# Minibinder edits against bacterial peptide deformylase

Target, bacterial peptide deformylase: MQLTENKKTMIAQLGQPVLKQKALVVEDILADECQNLIKDMMSIVEKAGGVGIAAPQIHHSLRIFIMCSKPNTRYPDAPLMTPTAIINPEIIAASEEIEKGWEGCLSVPSMRGLVPRHQTVTVKYHDAQGLEHENVFTGFIARIFQHEIDHLDGLTFIDRLESMEDLVSESYWYANYATA

Starting binder, 73 residues: SRKYRNYTALEVLKALLEALKRDFKRDPKMPNLKGLLRDDLAEAADKLGISEEEKRETLKEFDEFVKEVRAAQ

The two are predicted to dock like this:
């Protein structure tokens, strides 16, 4: 696969139909096609240095994403977690408490936004082995979950902004928020 | 719901343009800021598939805004 050598075709960009669609339920998690896709997504997000990626972003309209929070120059306080495949996810409860935080996305180029998200979510999903989980996520990991499940519903962080005043350029963000 | 806005690529590019104007105006004397913001705008236009004509017009609008802000300093 040559996804890294052809960035335009590897990562879907905002405006492309695959990012506007509701992704399909994965019916056979253990099928080779699903397992190979999970491996590809793990590799792509690692190489991009990202904290998550959703299957529609690599042109697969399936309800799969990866969460892989870790400290990095963009998010130095991000909690460390084992990279985790999330399949057929569902948010079944969310806190009343909302927290704004900076988000960026490979599918929304050259921009970052200050996005309100629920501080805590209670979720259900299947793992890569097909086992069902019910978990409670908080803080930054909850933010990643909400960001990535939105991609499965045809949304990006742009759709969650309270105001376009909360949108900034990536270069301005680095100069004023990421390093200051 | 009012939380979901179905933006076109061009609408997003225009929103970015307005953000860049605001960002430049906050710090008009920051070294190299015009170039950094302009490069972000050009990259976004290319990646979003914006036509070369609309990209050129959008960059020109940013360049003219920067000149206006600098002249007012």
């Amino acid at each position: 696969m040559q996804l890294t050598e052809n960035k335009k075709t590897m990562i879907a960009q905002l405006g492309q139909p695959v990012l506007k669609q509701k992704a399909l339920v994965v019916e056979d998690i253990l099928a080779d096609e699903c397992q190979n896709l999970i491996k590809d997504m793990m590799s792509i997000v690692e190489k991009a240095g990202g904290v998550g990626i959703a299957a529609p972003q690599i042109h697969h309209s399936l309800r799969i994403f990866i969460m892989c929070s870790k400290p990095n120059t963009r998010y130095p306080d991000a909690p460390l977690m084992t990279p985790t495949a999330i399949i057929n996810p569902e948010i079944i409860a969310a806190s009343e408490e909302i927290e704004k935080g900076w988000e960026g996305c490979l599918s929304v180029p050259s921009m970052r936004g200050l996005v309100p998200r629920h501080q805590t979510v209670t979720v259900k999903y299947h793992d890569a082995q097909g086992l069902e989980h019910e978990n409670v996520f908080t803080g930054f990991i909850a933010r990643i979950f909400q960001h990535e499940i939105d991609h499965l519903d045809g949304l990006t962080f742009i759709d969650r902004l309270e105001s376009m005043e909360d949108l900034v350029s990536e270069s301005y963000w680095y100069a004023n928020y990421a390093t200051a | 719901s009012r939380k979901y806005r179905n933006y076109t690529a061009l609408e997003v590019l225009k929103a970015l343009l307005e953000a860049l104007k605001r960002d430049f105006k906050r710090d008009p004397k920051m070294p190299n800021l015009k170039g950094l913001l302009r490069d972000d705008l050009a990259e976004a236009a290319d990646k979003l598939g914006i036509s070369e004509e609309e990209k050129r017009e959008t960059l020109k609008e940013f360049d003219e805004f920067v000149k206006e802000v600098r002249a007012a300093q």

The site included the target's Leu14, its Pro109–Met111 segment and the stretch from Leu155 to Tyr172. The binder met it with an N-terminal loop and its first two helices. All structures and outcomes here were computed, and no affinity was measured.

Each round edited the reference, the best binder so far. Below, residues numbered above 73 belong to the target, and lower numbers are the binder's unless stated.

## 1. Positions 6 and 22

With p.Asn6Tyr and p.Arg22Met, predicted binding was greatly reduced. Arg22, in helix 1, had hydrogen-bonded to the backbone of Glu165 and Leu167. Methionine has no side-chain donor and made no lasting contact, a plausible cause. Loop position 6 stayed peripheral.

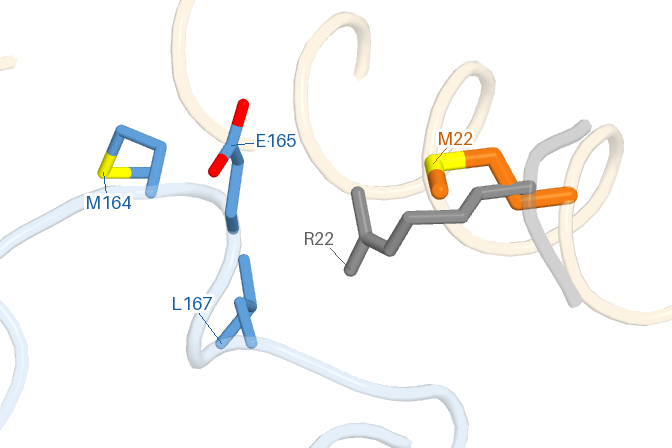
The p.Arg22Met edit (old side chain gray, new orange) beside target Met164, Glu165 and Leu167 (blue). Throughout, dashed lines are the polar contacts of just the one model drawn; the text goes by what most predictions agree on, which may be fewer bonds.

## 2. Positions 3 and 47

The pair p.Lys3Tyr and p.Lys47Leu reduced predicted binding. On helix 2, Leu47 kept lysine's contact with Pro109 but lost the target's Gln13, while loop position 3 only grazed the target with either residue. Leucine may suit this partly polar edge poorly.

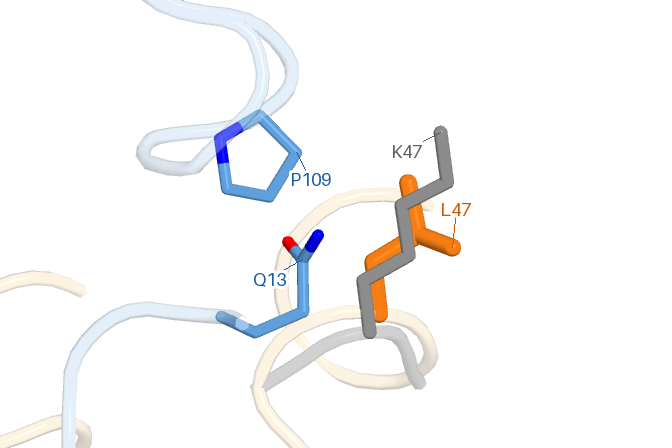
The p.Lys47Leu edit with target Gln13 and Pro109.

## 3. Positions 4, 23 and 26

Together, p.Tyr4Glu, p.Asp23Tyr and p.Arg26Ile were computed to be highly unfavorable. No reliable pose emerged, so new contacts could not be read. Tyr4 had lain against Leu155 and hydrogen-bonded to Arg160; Asp23 had rested on Tyr172, which Arg26 brushed. Any of the edits could have been responsible.

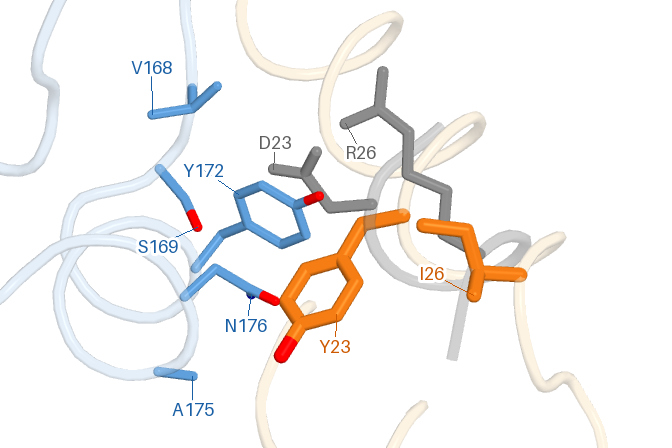
The p.Asp23Tyr and p.Arg26Ile edits near target Val168, Ser169 and Tyr172.

## 4. Positions 15, 23 and 26

Predicted binding was essentially unchanged by p.Ala15Val, p.Asp23Glu and p.Arg26Gln. Along helix 1, Val15 added Leu167 to its Met164 contact, the longer Glu23 hydrogen-bonded to Ser169, and Gln26 bonded to Tyr172. Losses elsewhere, including Leu20's packing on Ser169, may have offset these gains. The starting binder remained the reference.

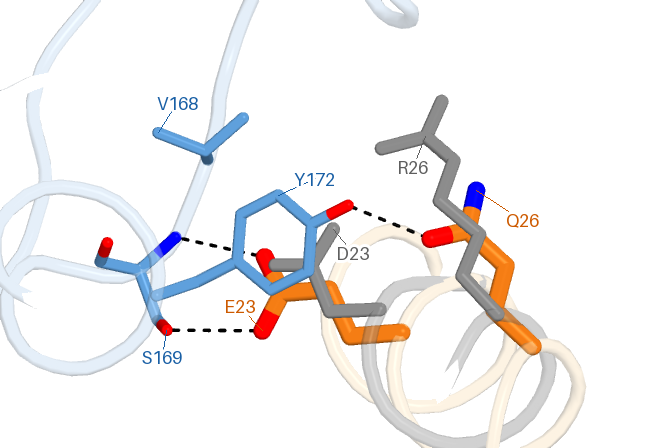
The p.Asp23Glu and p.Arg26Gln edits with target Val168, Ser169 and Tyr172.

## 5. Positions 16 and 23

Combining p.Leu16Phe and p.Asp23Glu improved predicted binding. Phe16 kept leucine's contacts with Met111 and Ser169 and extended to Ser110, suggesting that a broad ring covered this surface better. Glu23 hydrogen-bonded to Ser169's side chain and backbone and packed against Val168 and Tyr172. Neither edit was tested alone, and both entered the new reference.

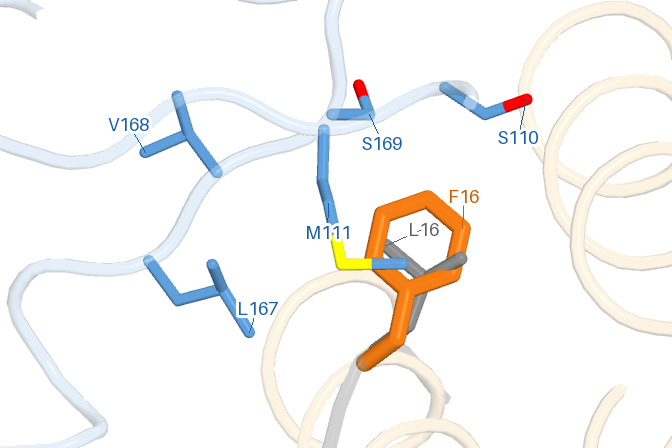
The p.Leu16Phe edit among target Ser110, Met111 and Ser169.

## 6. Positions 6 and 30

Predicted binding was reduced after p.Asn6Asp and p.Met30Arg. Asp6 formed a salt bridge with the target's Lys20, but the backbone hydrogen bond from position 6 to Asp159 disappeared, perhaps because the neighboring acids repelled each other. Arg30, in a loop previously clear of the target, only skimmed Tyr172 and Asn176.

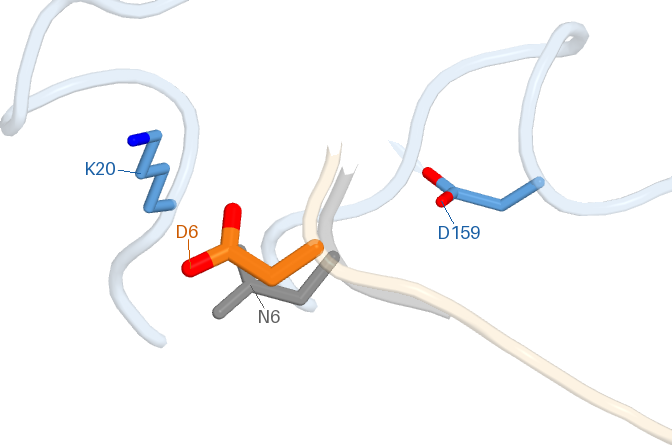
The p.Asn6Asp edit with target Lys20 and Asp159.

## 7. Positions 2 and 22

The edits p.Arg2Asn and p.Arg22Met sharply reduced predicted binding. Position 2 lost a faint contact with Arg160, and Met22 could not reproduce arginine's hydrogen bond to the Met164 backbone. As the edit shared with round 1, p.Arg22Met was the likelier cause.

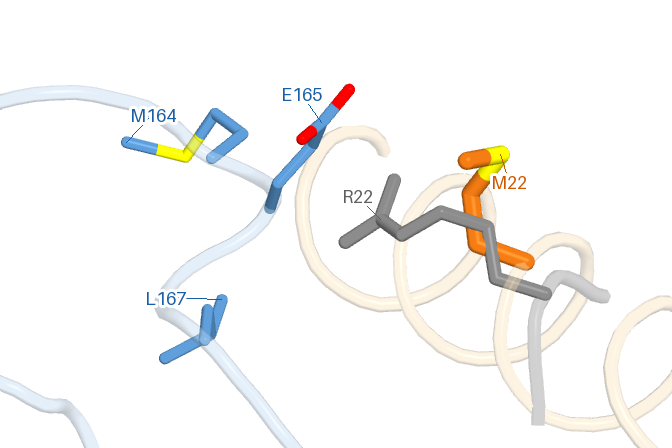
The p.Arg22Met edit near target Met164, Glu165 and Leu167.

## 8. Positions 6, 19 and 22

A variant carrying p.Asn6Leu, p.Ala19Gln and p.Arg22Lys was computed to be strongly unfavorable. Gln19, in helix 1, reached the Leu167 backbone, but Leu6 lost the backbone bond to Asp159. Lys22 traded the Met164 backbone bond for a salt bridge with Glu165, hinting that positive charge could not replace arginine's branched hydrogen-bonding group.

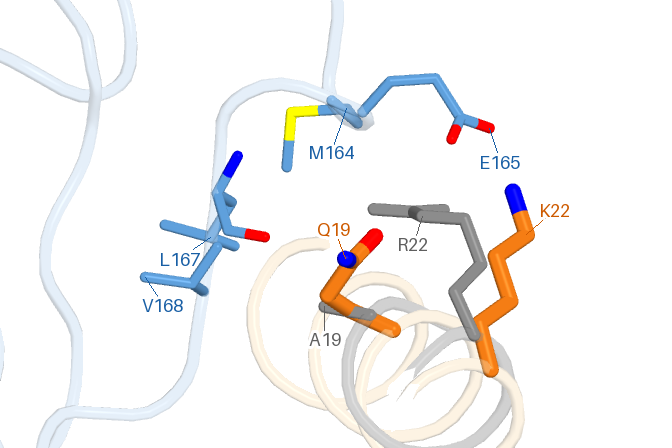
The p.Ala19Gln and p.Arg22Lys edits with target Met164, Glu165 and Leu167.

## 9. Positions 4 and 22

Introducing p.Tyr4Asn and p.Arg22Trp left predicted binding much reduced. The small Asn4 gave up the ring's packing against Leu155 and Asp159, while Trp22 found no stable partner. Helix 2 gained contacts with Tyr172 and Ser110, apparently too little to compensate.

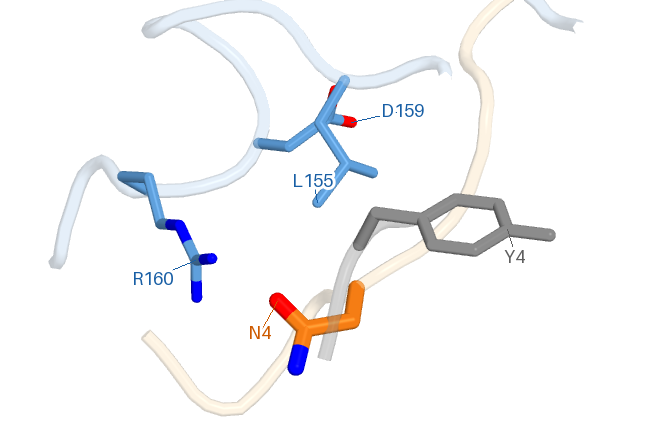
The p.Tyr4Asn edit beside target Leu155, Asp159 and Arg160.

## 10. Positions 9 and 16

With p.Ala9Leu and p.Phe16Val, predicted binding was severely reduced, and the pose was too uncertain to interpret. Ala9, in helix 1, had sat lightly against the target's Leu14 and Gly15. Leucine might have crowded that spot, or valine might have been too short to span Ser110, Met111 and Ser169.

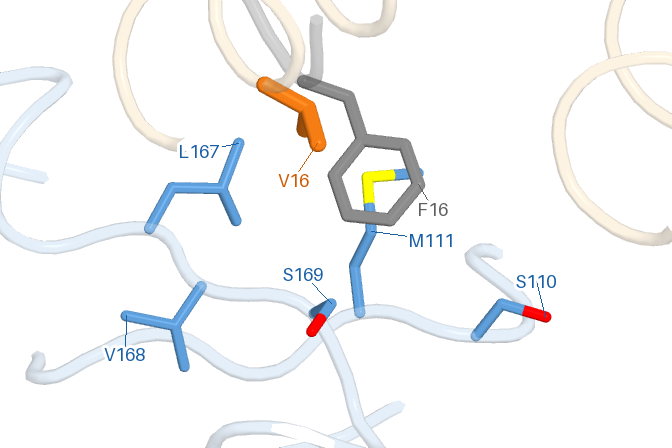
The p.Phe16Val edit with target Ser110, Met111 and Ser169.

## 11. Positions 7, 9 and 22

The combination of p.Tyr7Leu, p.Ala9Gly and p.Arg22Tyr was computed to be very unfavorable. Leu7 lost the loop tyrosine's packing against Ile158 and Met164. Gly9 remained marginal and may have loosened helix 1. Tyr22 touched Glu165 but, like earlier replacements, missed the target's backbone.

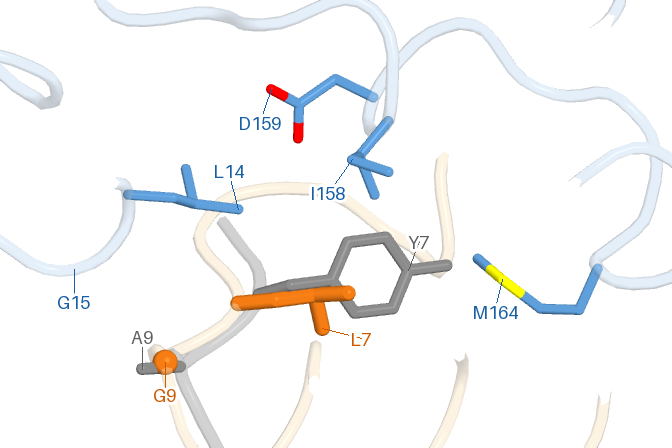
The p.Tyr7Leu and p.Ala9Gly edits near target Leu14, Gly15, Ile158 and Met164.

## 12. Positions 4, 6 and 19

Predicted binding was greatly reduced by p.Tyr4Met, p.Asn6Thr and p.Ala19Leu. Met4 left Leu155 and Asp159 for the target's Lys20, and Thr6 lost the backbone bond to Asp159. Leu19 packed along Leu167–Ser169 more fully than alanine had, but this seemingly did not make up for the altered loop.

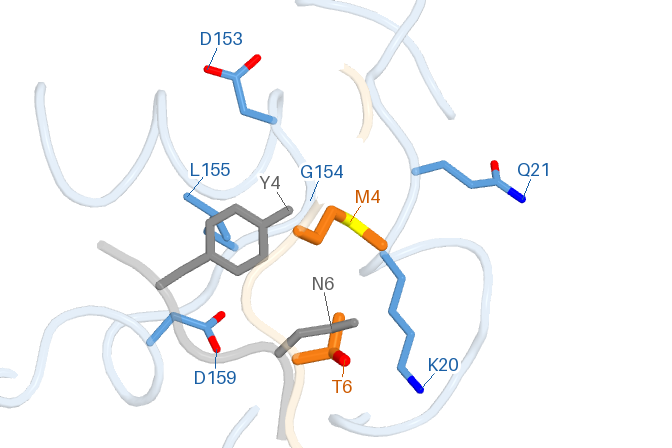
The p.Tyr4Met and p.Asn6Thr edits with target Lys20, Leu155 and Asp159, the old binder overlaid on the new pose.

## 13. Positions 8, 23 and 43

The set p.Thr8Lys, p.Glu23Gln and p.Glu43Asp brought a large reduction in predicted binding. Gln23 bonded to the Leu167 and Ser169 backbone but lost Ser169's hydroxyl, which may prefer a carboxylate. Loop position 8 lost a light touch on the target's Leu14, while Asp43, in helix 2, gained a bond to Ser110. These modest shifts did not explain so large a drop.

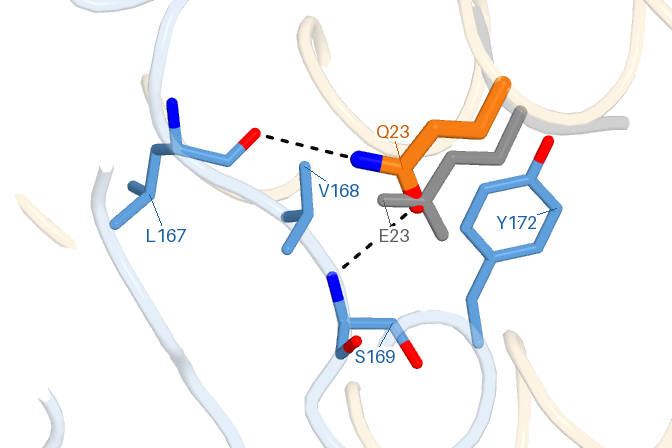
The p.Glu23Gln edit with target Leu167, Ser169 and Tyr172.

## 14. Positions 26, 40 and 48

Predicted binding was improved by p.Arg26Glu, p.Asp40Glu and p.Leu48Phe. On helix 2, Phe48 retained the target's Leu14 and Pro109 and added Val108 and Met111, plausibly filling this hydrophobic patch better. Glu26 hydrogen-bonded to Tyr172, which arginine had only brushed. Glu40 held Ser171's side chain but no longer its backbone. The N-terminal loop also gained bonds to the target's Lys20 and Asp159. All three edits entered the reference, their separate contributions unresolved.

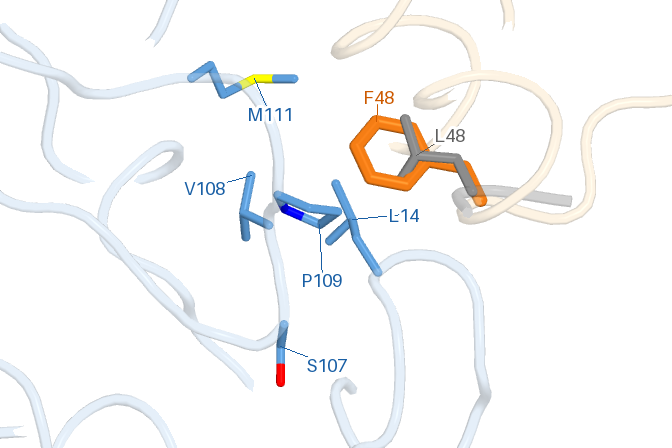
The p.Leu48Phe edit among target Leu14, Val108, Pro109 and Met111.

## 15. Positions 16, 26 and 52

Applying p.Phe16Leu, p.Glu26Arg and p.Glu52Lys reduced predicted binding. Leu16 lost Ser110, whereas Arg26 preserved the hydrogen bond and packing with Tyr172. Position 52, in helix 3, stayed off the target. The contacts pointed toward the missing ring, although the charge reversals could also have mattered.

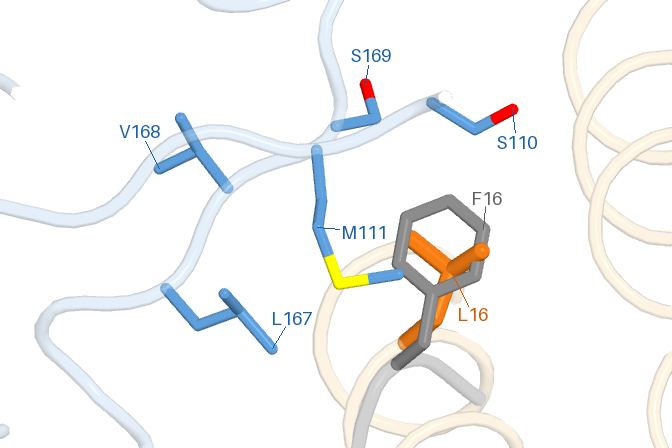
The p.Phe16Leu edit beside target Ser110, Met111 and Ser169.

## 16. Positions 15, 16 and 40

Taken together, p.Ala15Gly, p.Phe16Tyr and p.Glu40Tyr were computed to be deeply unfavorable, with no dependable pose. Glycine removed the methyl group that had met Met164, Tyr16 added a hydroxyl near Met111, and a bulky ring replaced the acid bonded to Ser171. Each was a possible cause.

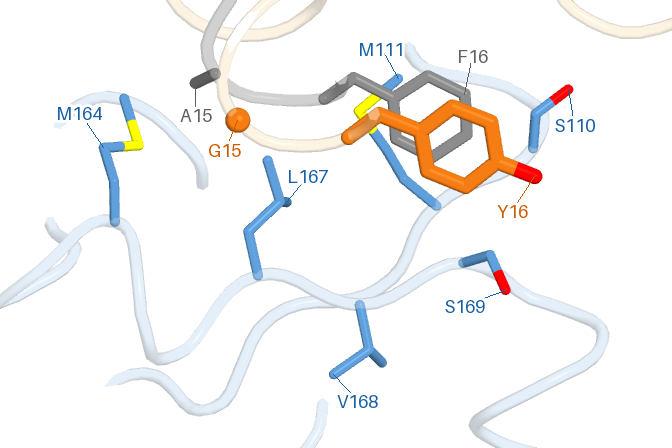
The p.Phe16Tyr and p.Ala15Gly edits near target Met111, Met164 and Ser169, the variant overlaid on the earlier pose.

## 17. Positions 7 and 47

After p.Tyr7Arg and p.Lys47Ser, predicted binding was about unchanged. Arg7 kept the Met164 contact and the backbone bond to the target's Lys20, lost Asp159, and exchanged packing on Ile158 for a bond to its backbone. Ser47 touched Pro109 and regained the target's Gln13. Both positions appeared to allow alternatives, but neither edit was carried forward.

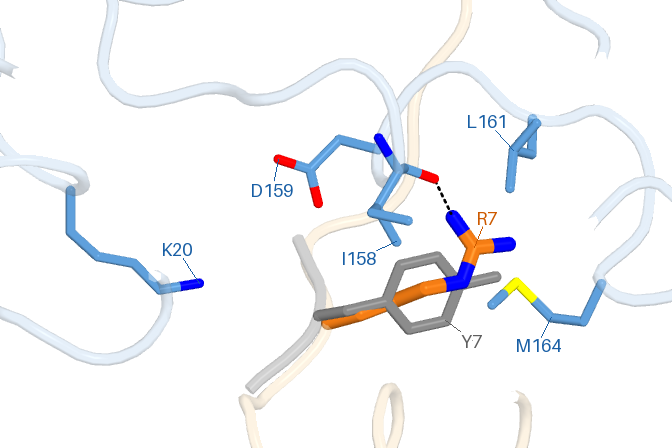
The p.Tyr7Arg edit with target Lys20, Ile158, Asp159 and Met164.

## 18. Positions 16, 23 and 48

The reversions p.Phe16Leu, p.Glu23Asp and p.Phe48Leu greatly reduced predicted binding. Leu16 lost Ser110, Leu48 lost Val108 and Met111, and the shorter Asp23 reached Ser169's hydroxyl but not its backbone. Arg22 also let go of Met164. The longer side chains seemed to matter collectively.

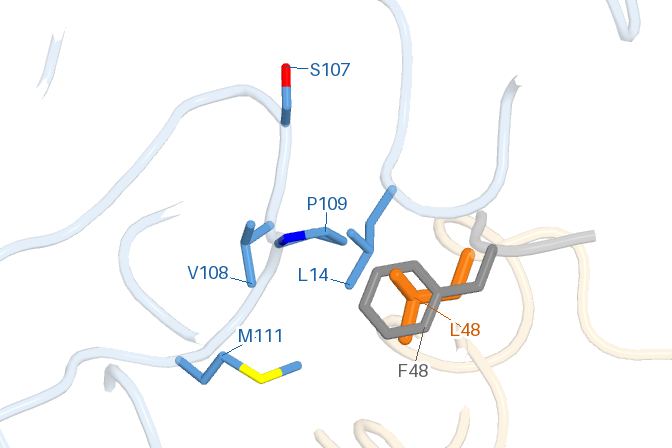
The p.Phe48Leu edit among target Leu14, Val108, Pro109 and Met111.

## The resulting binder and the target's preferences

The best design, from round 14, carried p.Leu16Phe, p.Asp23Glu, p.Arg26Glu, p.Asp40Glu and p.Leu48Phe. Its predicted binding was greatly improved over the start, with a confidently modelled interface.

Final binder: SRKYRNYTALEVLKAFLEALKREFKEDPKMPNLKGLLRDELAEAADKFGISEEEKRETLKEFDEFVKEVRAAQ

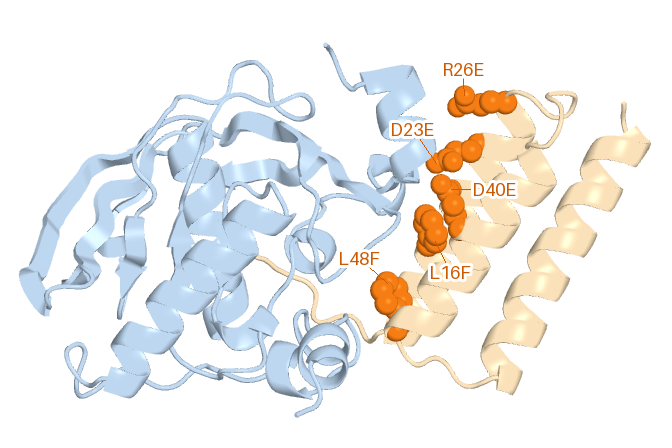
The final complex, with the target pale blue, the binder pale orange and side chains that differ from the start as orange spheres.

Because edits always came in groups, preferences at single positions remained inferences. The predictions favored phenylalanine at binder positions 16 and 48, both against Met111, and glutamate at 23, long enough to reach Ser169's hydroxyl and backbone. They favored Arg22 for bonding to the target backbone at Met164 and Leu167, and Tyr4 and Asn6 in the loop running past Asp159. Glu26 and Glu40 supplied polar partners for Tyr172 and Ser171, while positions 7 and 47 showed some latitude.

The predictions argued against replacing Arg22, even with lysine, losing the ring at position 4, or shrinking positions 16 and 48. They also disfavored variants that gained a salt bridge or extra packing while giving up hydrogen bonds to the target's backbone.